# Antibody edits against a DUF1433 domain-containing protein

The target, a DUF1433 domain-containing protein: MKESEKQALFQEAEAKAVKYFKDKYEMNVVITSKELLPEMALDSIAMEGHVVDQEDQEFTISYDYNDKKIKNFGMSPAIKAAIIEKGHDPFAK

The starting antibody Fv, numbered sequentially along each chain: VH: EVKLEESGAELVRPGASVTLSCAASGYLFANYGMHWVKQPPVGGLEWIGTLYPLNDFTAYNQNFKGRATLTADKSSSTAYMELRSLTSEDSAVYYCTRLNYYSYSTDQSRHRSYWGQGTSVTVSS VL: DIQMTQSPSSLSASLGGKVTITCQSSQDIDNYLGWYQHKPGKGPRLLIHYATNLQPDIPSRFSGSGSGRDYSFSISNLEPEDTATYYCLQLKKFPLTFGAGTKLELK

Modelled complex:
Amino acid sequence: MKESEKQALFQEAEAKAVKYFKDKYEMNVVITSKELLPEMALDSIAMEGHVVDQEDQEFTISYDYNDKKIKNFGMSPAIKAAIIEKGHDPFAK
Amino acid sequence: EVKLEESGAELVRPGASVTLSCAASGYLFANYGMHWVKQPPVGGLEWIGTLYPLNDFTAYNQNFKGRATLTADKSSSTAYMELRSLTSEDSAVYYCTRLNYYSYSTDQSRHRSYWGQGTSVTVSS
Amino acid sequence: DIQMTQSPSSLSASLGGKVTITCQSSQDIDNYLGWYQHKPGKGPRLLIHYATNLQPDIPSRFSGSGSGRDYSFSISNLEPEDTATYYCLQLKKFPLTFGAGTKLELK
């Protein structure tokens, strides 16, 4: 995969993750880490981030760039509590 | 804080099997590959294999000739390596590791490569 | 399989000096190469990923360069704690393969 293609996938993955949290939980988030996993093993970008200005409200999330889906969520206790406070269910898919 | 905690030292006889464990915490275990690396008493590091818990993808170093089996328990965030048909050449320190493939991060306080403390295996006759 | 040829196998160097270690791959690895420091009794430590990208908290006196099949790693302003064995690791293709290592001792 060319460098320009990797950068395009990173931009796509970040946009999908940000949109996911905005649409589902009404939260603005920042992606602080992106990792392209080995193409021979997975078609995924793993990401870490937090709610804007709330660094303890952390999450991890992945993006499968072949099926174009956000998957595999990890959430800190702080972001779970914030989601519940907004009236949403952090355990619903 | 990410931690990879490996199981304790093993003393085993030739021909036996051993299972080593690597308990992960502080990150989403299933999204990343867990790799195993051998450090013999003399010589350099040797990659053994990897398992990606998300899709059960595995790859192995041919030098282990099907003697190594990698598994994971996602509910306990623990990776396992079974080594079979042990010889004295298997005496080594074995590491589990999450490797840094190709990444970008704005968080200067975090590394993206994590290693266990190593498990010593001694095979004696 | 991709073979990694690491040179030299050992080095002695003076404090404040500079050393350079090389790895040559048998195939193009497109900068999928990490440089590791390994000290006895500890797990290896990643210094540089993707051939040139310095890890967080690693001083800028460590550097990596190269492309294709030819990669170099340098330490300037050598300090006593730099005594270690250094490895390259290619991550382009399974099986992943290390260089043979370079033992660095400071005088």
């Amino acid at each position: 995969m060319k460098e320009s293609e990797k950068q395009a996938l990173f931009q796509e993955a970040e946009a999908k993750a940000v949109k996911y949290f905005k649409d589902k939980y009404e939260m603005n988030v920042v992606i602080t880490s992106k990792e392209l996993l080995p193409e021979m093993a997975l078609d995924s970008i793993a990401m870490e981030g937090h709610v804007v200005d709330q660094e303890d409200q952390e999450f991890t999330i992945s993006y499968d760039y072949n099926d174009k889906k956000i998957k595999n969520f990890g959430m800190s206790p702080a972001i779970k509590a914030a989601i519940i406070e907004k009236g949403h269910d952090p355990f619903a898919k | 804080e990410v931690k990879l905690e490996e199981s304790g030292a093993e003393l085993v006889r030739p021909g036996a099997s051993v299972t080593l464990s690597c308990a992960a915490s502080g990150y989403l275990f299933a999204n990343y590959g867990m790799h195993w690396v051998k450090q013999p008493p003399v010589g350099g590091l040797e990659w053994i294999g990897t398992l990606y818990p998300l899709n059960d993808f595995t790859a192995y170093n041919q030098n282990f000739k099907g003697r190594a089996t990698l598994t994971a328990d996602k509910s306990s965030s623990t990776a396992y390596m079974e080594l079979r048909s042990l010889t004295s050449e298997d005496s080594a320190v074995y590491y589990c590791t999450r490797l840094n493939y190709y990444s970008y991060s704005t968080d200067q306080s975090r590394h993206r490569s994590y290693w266990g403390q190593g498990t010593s295996v001694t095979v004696s006759s | 399989d991709i073979q990694m040829t690491q040179s030299p196998s050992s080095l002695s160097a003076s404090l404040g000096g500079k050393v350079t270690i090389t790895c040559q791959s048998s195939q193009d690895i497109d900068n999928y190469l990490g440089w590791y420091q390994h000290k006895p009794g500890k797990g290896p430590r990643l210094l540089i990923h993707y051939a040139t990208n310095l890890q967080p908290d690693i001083p800028s006196r460590f550097s990596g360069s190269g492309s294709g099949r030819d990669y170099s790693f340098s330490i300037s302003n050598l300090e006593p704690e730099d005594t270690a064995t250094y490895y390259c690791l290619q991550l382009k293709k399974f099986p992943l393969t290390f260089g043979a290592g370079t033992k660095l001792e400071l005088k």

All structures and binding outcomes here are computed predictions, not measurements.

## Round 1

Heavy Tyr102Phe, set against the starting design, was predicted to be a far weaker binder. The CDR-H3 tyrosine had packed against target Glu3, Lys6, Phe10 and Leu36 and hydrogen-bonded to Glu3 and Gln7. The variant had no reliable pose, but since only the hydroxyl was removed, those hydrogen bonds probably mattered.

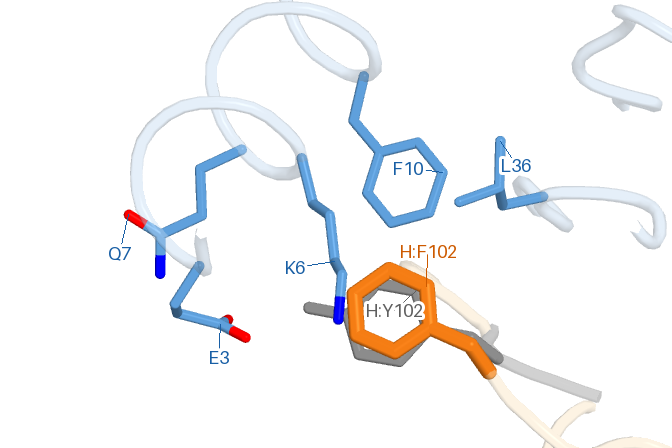
Heavy Tyr102Phe by target Glu3, Lys6, Gln7, Phe10 and Leu36, with the old side chain gray, the new orange and the target blue. Throughout, dashed lines are the polar contacts of just the one model drawn; the text goes by what most predictions agree on, which may be fewer bonds.

## Round 2

The heavy Tyr52Ile and Tyr101Gln variant bound much worse in the model. Both rings had rested on target Pro38, and heavy Tyr52 also met Ala41 and Leu42. Losing aromatic cover over proline could have been costly, though the variant could not be placed confidently.

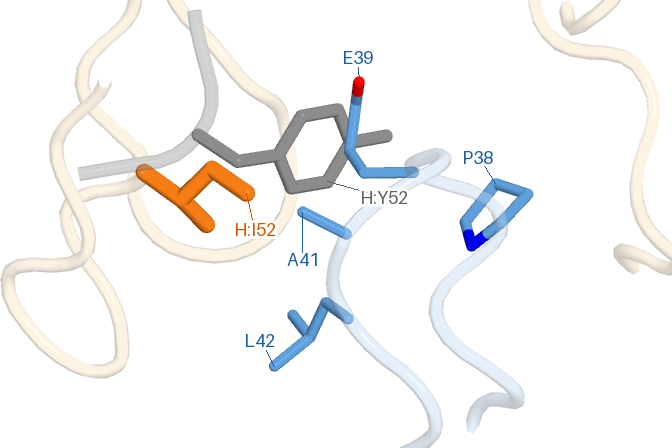
Heavy Tyr52Ile beside target Pro38, Glu39, Ala41 and Leu42.

## Round 3

With heavy Ser103Ala, predicted affinity slipped. The serine had packed against target Glu35. No dependable pose emerged, and that contact alone does not explain the loss, although a polar group may suit the acidic neighbour.

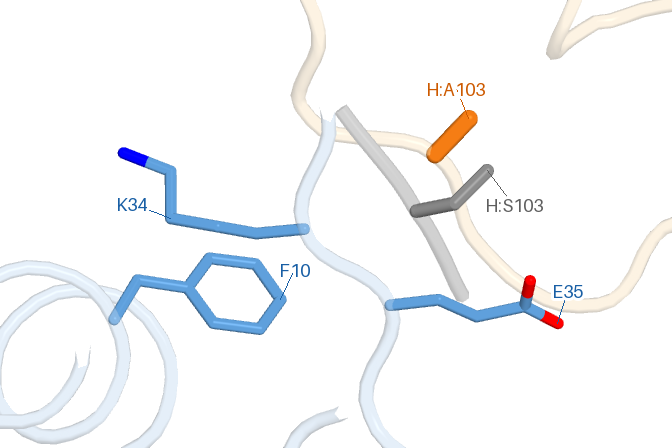
Heavy Ser103Ala near target Phe10, Lys34 and Glu35.

## Round 4

Heavy Ser105Asp gave a weaker predicted binder than the working design, with an uncertain pose. The serine had hydrogen-bonded to the backbone of target Thr32 and packed on Ser33. Aspartate cannot ordinarily donate a hydrogen bond, which may have counted against it.

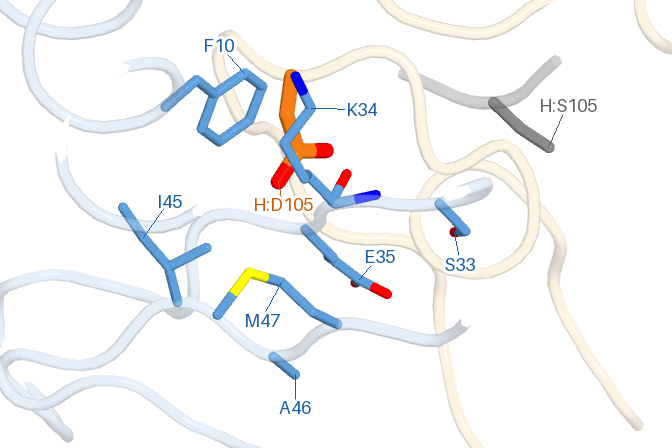
Heavy Ser105Asp, laid onto the earlier pose, near target Ser33, Lys34 and Glu35.

## Round 5

Heavy Asn31Phe together with Ser105Asp was modelled to bind worse, again without a settled pose. Phenylalanine could not reproduce the asparagine's hydrogen bond to the backbone of target Asn72. Since the aspartate had already hurt alone, the ring's own effect remained unclear.

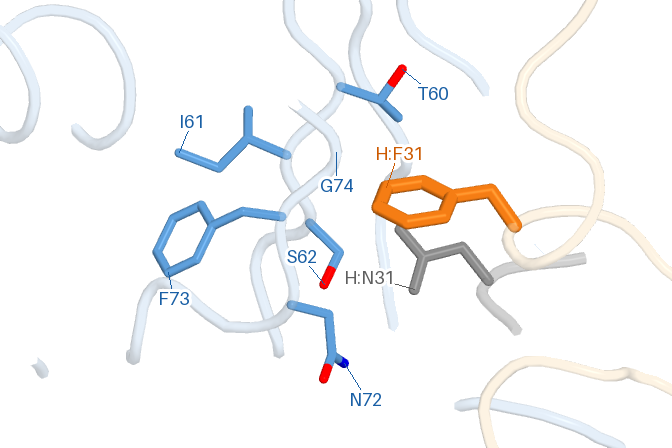
Heavy Asn31Phe near target Thr60, Ser62, Asn72 and Phe73.

## Round 6

With heavy Leu54Ile and Tyr101Lys, computed affinity fell steeply, and no trustworthy pose remained. The leucine had packed on target Leu42 and Asn72. As in round 2, the ring against target Pro38 was gone, making heavy Tyr101 a suspect, though it was never changed alone.

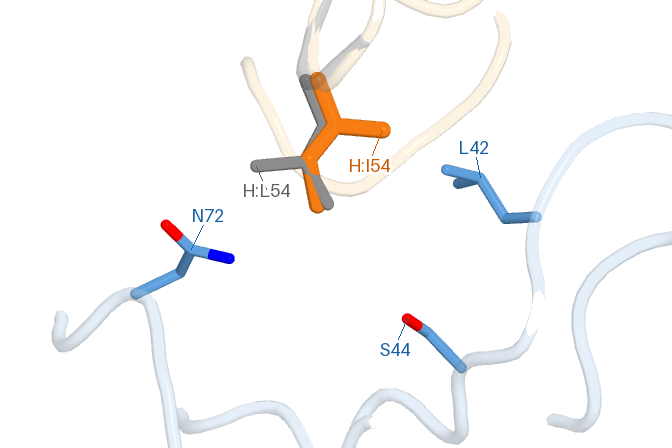
Heavy Leu54Ile, laid onto the earlier pose, by target Leu42, Ser44 and Asn72.

## Round 7

Heavy Tyr102Asp with Ser103Glu made a far weaker predicted binder. The pair removed the ring against target Phe10 and introduced acids where the old residues had met target Glu3 and Glu35. Lost packing and repulsion were both plausible, with no firm pose to distinguish them.

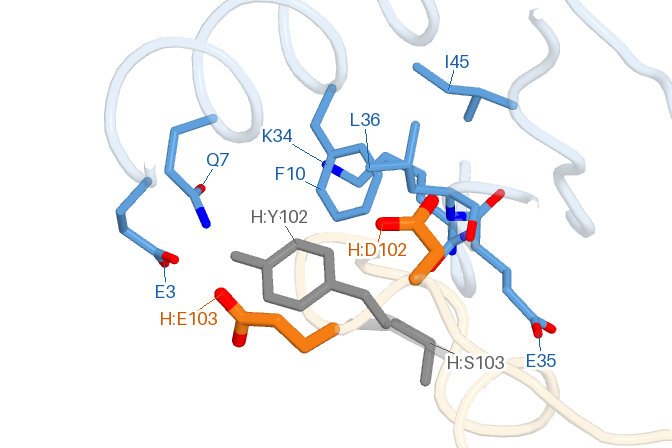
Heavy Tyr102Asp and Ser103Glu, laid onto the earlier pose, near target Glu3, Phe10, Glu35 and Leu36.

## Round 8

The heavy Asn55Tyr and light Tyr32Glu variant was predicted to bind better, and became the working design. In CDR-H2, the new tyrosine gave up a hydrogen bond to the backbone of target Ala41 but extended the packing from Leu42 to Leu37, Ser62 and Asn72. The light-chain glutamate turned a hydrogen bond with target Lys6 into a salt bridge. Either could have helped.

Nearby, heavy Asn31 gained a hydrogen bond to target Thr60, and heavy Tyr32 gained one to Glu48 while losing some packing.

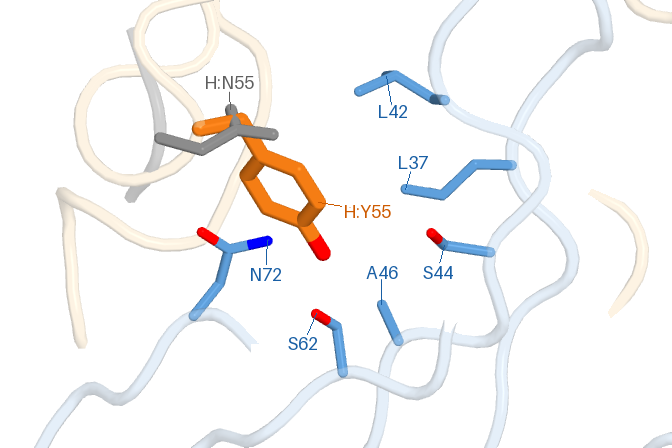
Heavy Asn55Tyr, with the old binder laid onto the new pose, among target Leu37, Leu42, Ser62 and Asn72.

## Round 9

With heavy Leu28Phe, predicted affinity climbed, and the edit was carried forward. This CDR-H1 leucine had lain on target Phe59 and Thr60, whereas the phenylalanine lay on Glu58 and Thr60. A flat ring may cover that strand better, although small gains and losses elsewhere blurred the explanation.

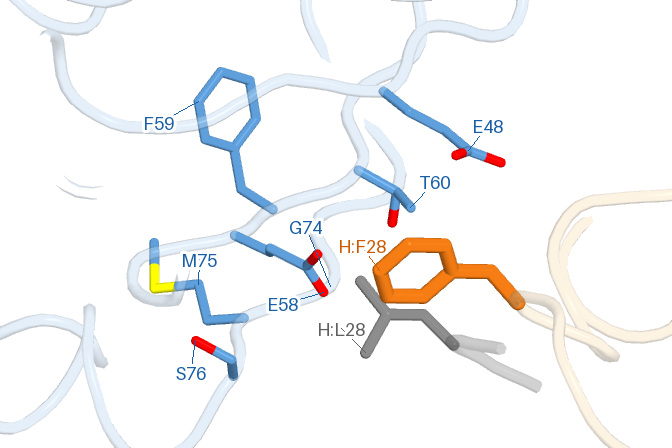
Heavy Leu28Phe by target Glu58, Phe59 and Thr60.

## Round 10

Heavy Tyr102Arg was a much weaker binder than the working design in the prediction, and lacked a convincing pose. Arginine might have paired with target Glu3, but it also brought positive charge toward Lys6 and removed the ring against Phe10 and Leu36. The site appeared to need both ring and hydroxyl.

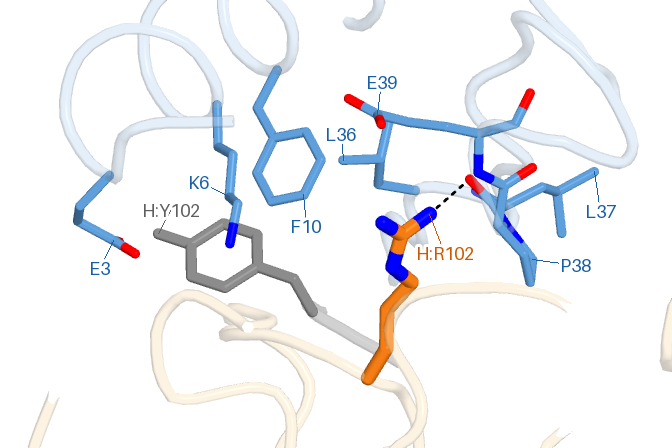
Heavy Tyr102Arg near target Glu3, Lys6, Phe10 and Leu36.

## Round 11

The heavy Thr106Val and Arg110Lys variant was computed to bind worse. Valine kept the packing and main-chain pairing with target Thr32 but lost the hydroxyl's hydrogen bond to that backbone. Lysine preserved the salt bridge arginine had been making with target Glu48. The hydroxyl was therefore the likelier cause, though it was not isolated.

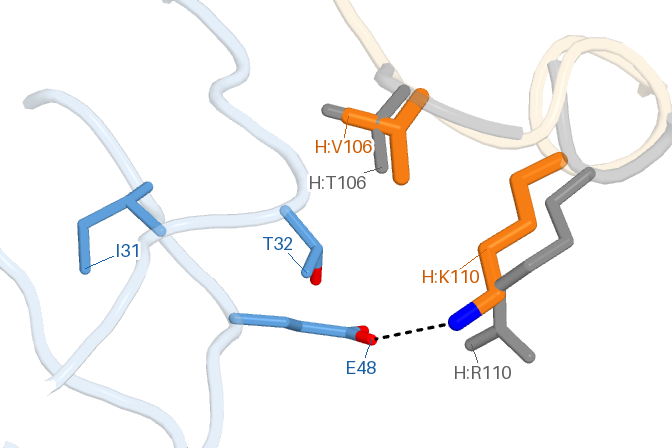
Heavy Thr106Val and Arg110Lys with target Ile31, Thr32 and Glu48.

## Round 12

With heavy Tyr52Arg and Thr106Ser, modelled affinity dropped sharply, leaving the pose unresolved. Serine retained a hydroxyl that could serve target Thr32, whereas arginine replaced a ring on target Pro38 and Leu42 with a charge. That nonpolar patch seemed the more probable source of trouble.

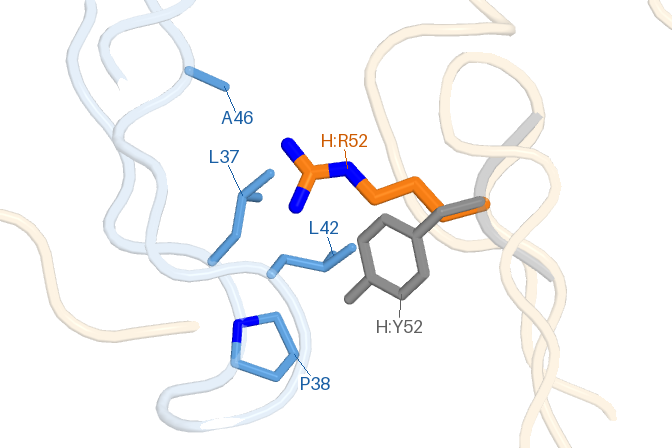
Heavy Tyr52Arg, laid onto the earlier pose, by target Leu37, Pro38 and Leu42.

## Round 13

Heavy Tyr55Ile with Ser103Arg yielded a far weaker predicted binder that could not be positioned reliably. The tyrosine had covered target Leu37 and Leu42 and hydrogen-bonded to Ser62, a bond isoleucine's side chain cannot make. Arginine may also have been too bulky beside target Glu35, despite its complementary charge.

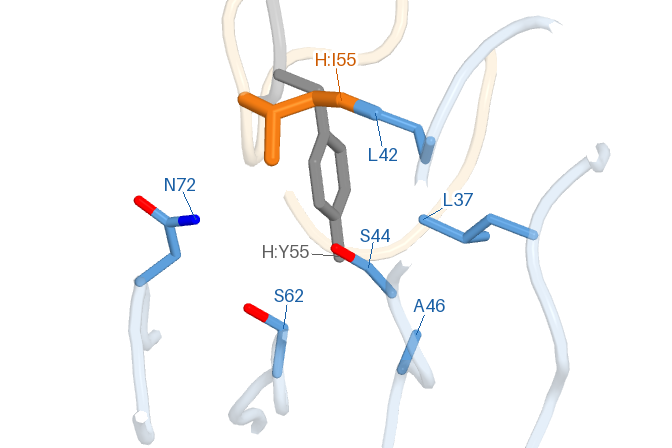
Heavy Tyr55Ile among target Leu37, Leu42, Ser62 and Asn72.

## Round 14

The light Asp30Ile and Tyr50Leu variant was expected to bind worse. Light position 30 only grazed target Met1 with either residue. Light Tyr50, however, had packed on target Glu3 and hydrogen-bonded to Lys6, and leucine made no lasting contact. That loss probably mattered more, and some heavy-chain packing disappeared too.

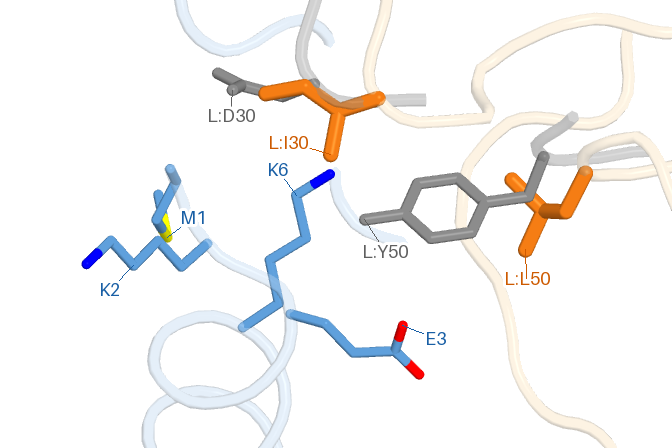
Light Asp30Ile and Tyr50Leu by target Met1, Glu3 and Lys6.

## Round 15

With heavy Leu54Phe and Ser103Asn, predicted affinity rose, and both edits joined the working design. The leucine had by then only brushed target Asn72, while phenylalanine packed on Asn72 and Phe73. Neighbouring heavy Tyr55 added contacts with target Ser44 and Lys71. Asparagine met target Glu35 as serine had, so the contacts pointed toward the ring, without separating the edits.

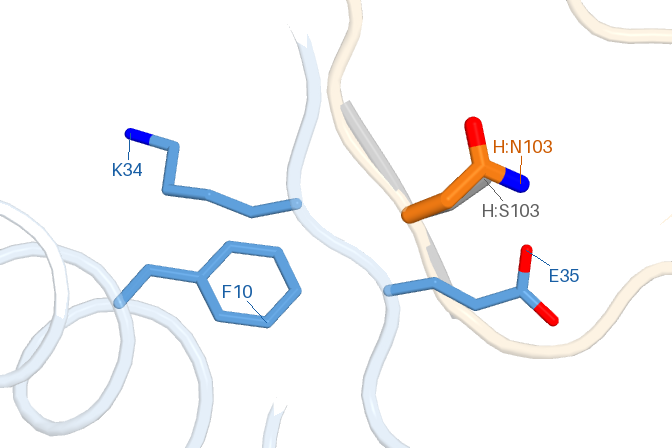
Heavy Ser103Asn near target Phe10, Lys34 and Glu35.

## Round 16

Heavy Tyr55Thr with Asn103Phe was predicted to be a weaker binder than the working design. Threonine kept only target Leu42, losing the packing on Leu37, Ser44 and Lys71 and the hydrogen bonds to Ser62 and Asn72. Phenylalanine still met target Glu35. The shortened reach at heavy position 55 was the more evident explanation.

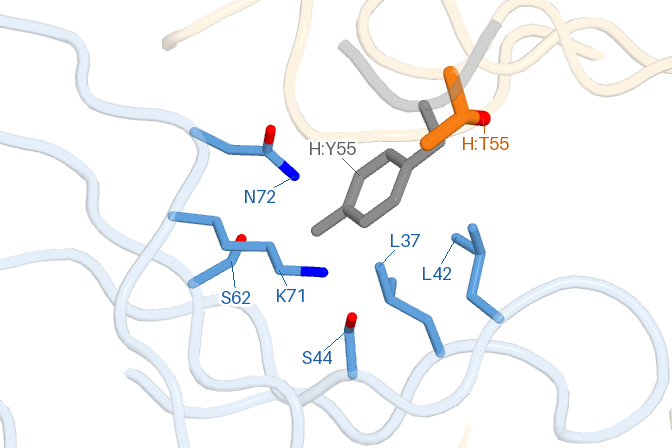
Heavy Tyr55Thr among target Leu37, Leu42, Ser62, Lys71 and Asn72.

## The final design and what the target wants

The best design came from round 15 and carried heavy Leu28Phe, Leu54Phe, Asn55Tyr and Ser103Asn with light Tyr32Glu. It was predicted to bind far better than the start, with a confidently modelled interface.

Its sequence: VH: EVKLEESGAELVRPGASVTLSCAASGYFFANYGMHWVKQPPVGGLEWIGTLYPFYDFTAYNQNFKGRATLTADKSSSTAYMELRSLTSEDSAVYYCTRLNYYNYSTDQSRHRSYWGQGTSVTVSS VL: DIQMTQSPSSLSASLGGKVTITCQSSQDIDNELGWYQHKPGKGPRLLIHYATNLQPDIPSRFSGSGSGRDYSFSISNLEPEDTATYYCLQLKKFPLTFGAGTKLELK

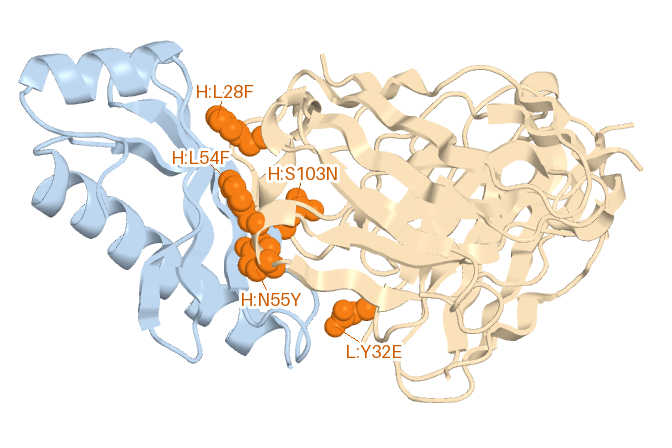
The final complex, with the target pale blue, the binder pale orange and the changed side chains as orange spheres.

The predictions favored a CDR-H3 whose backbone paired with the target from Thr32 to Leu36. Heavy position 102 needed tyrosine against the helix bearing target Glu3, Lys6 and Phe10. A small, neutral polar residue suited heavy 103, and hydroxyls at heavy 105 and 106 suited the target Thr32 backbone.

Around that loop, the models preferred aromatics: heavy Tyr52 and Tyr101 on target Pro38, heavy Tyr55 spanning target Leu37 to Asn72, heavy Phe54 on target Phe73, and heavy Phe28 across target Thr60. Only the last was a gain isolated by a single edit. Target Lys6 was served by light Glu32 and Tyr50, and target Glu35 by heavy Arg98.

The predictions argued against removing those rings or hydroxyls, and against adding charge at heavy positions 101 to 103 or 105, although much of that evidence came from paired edits.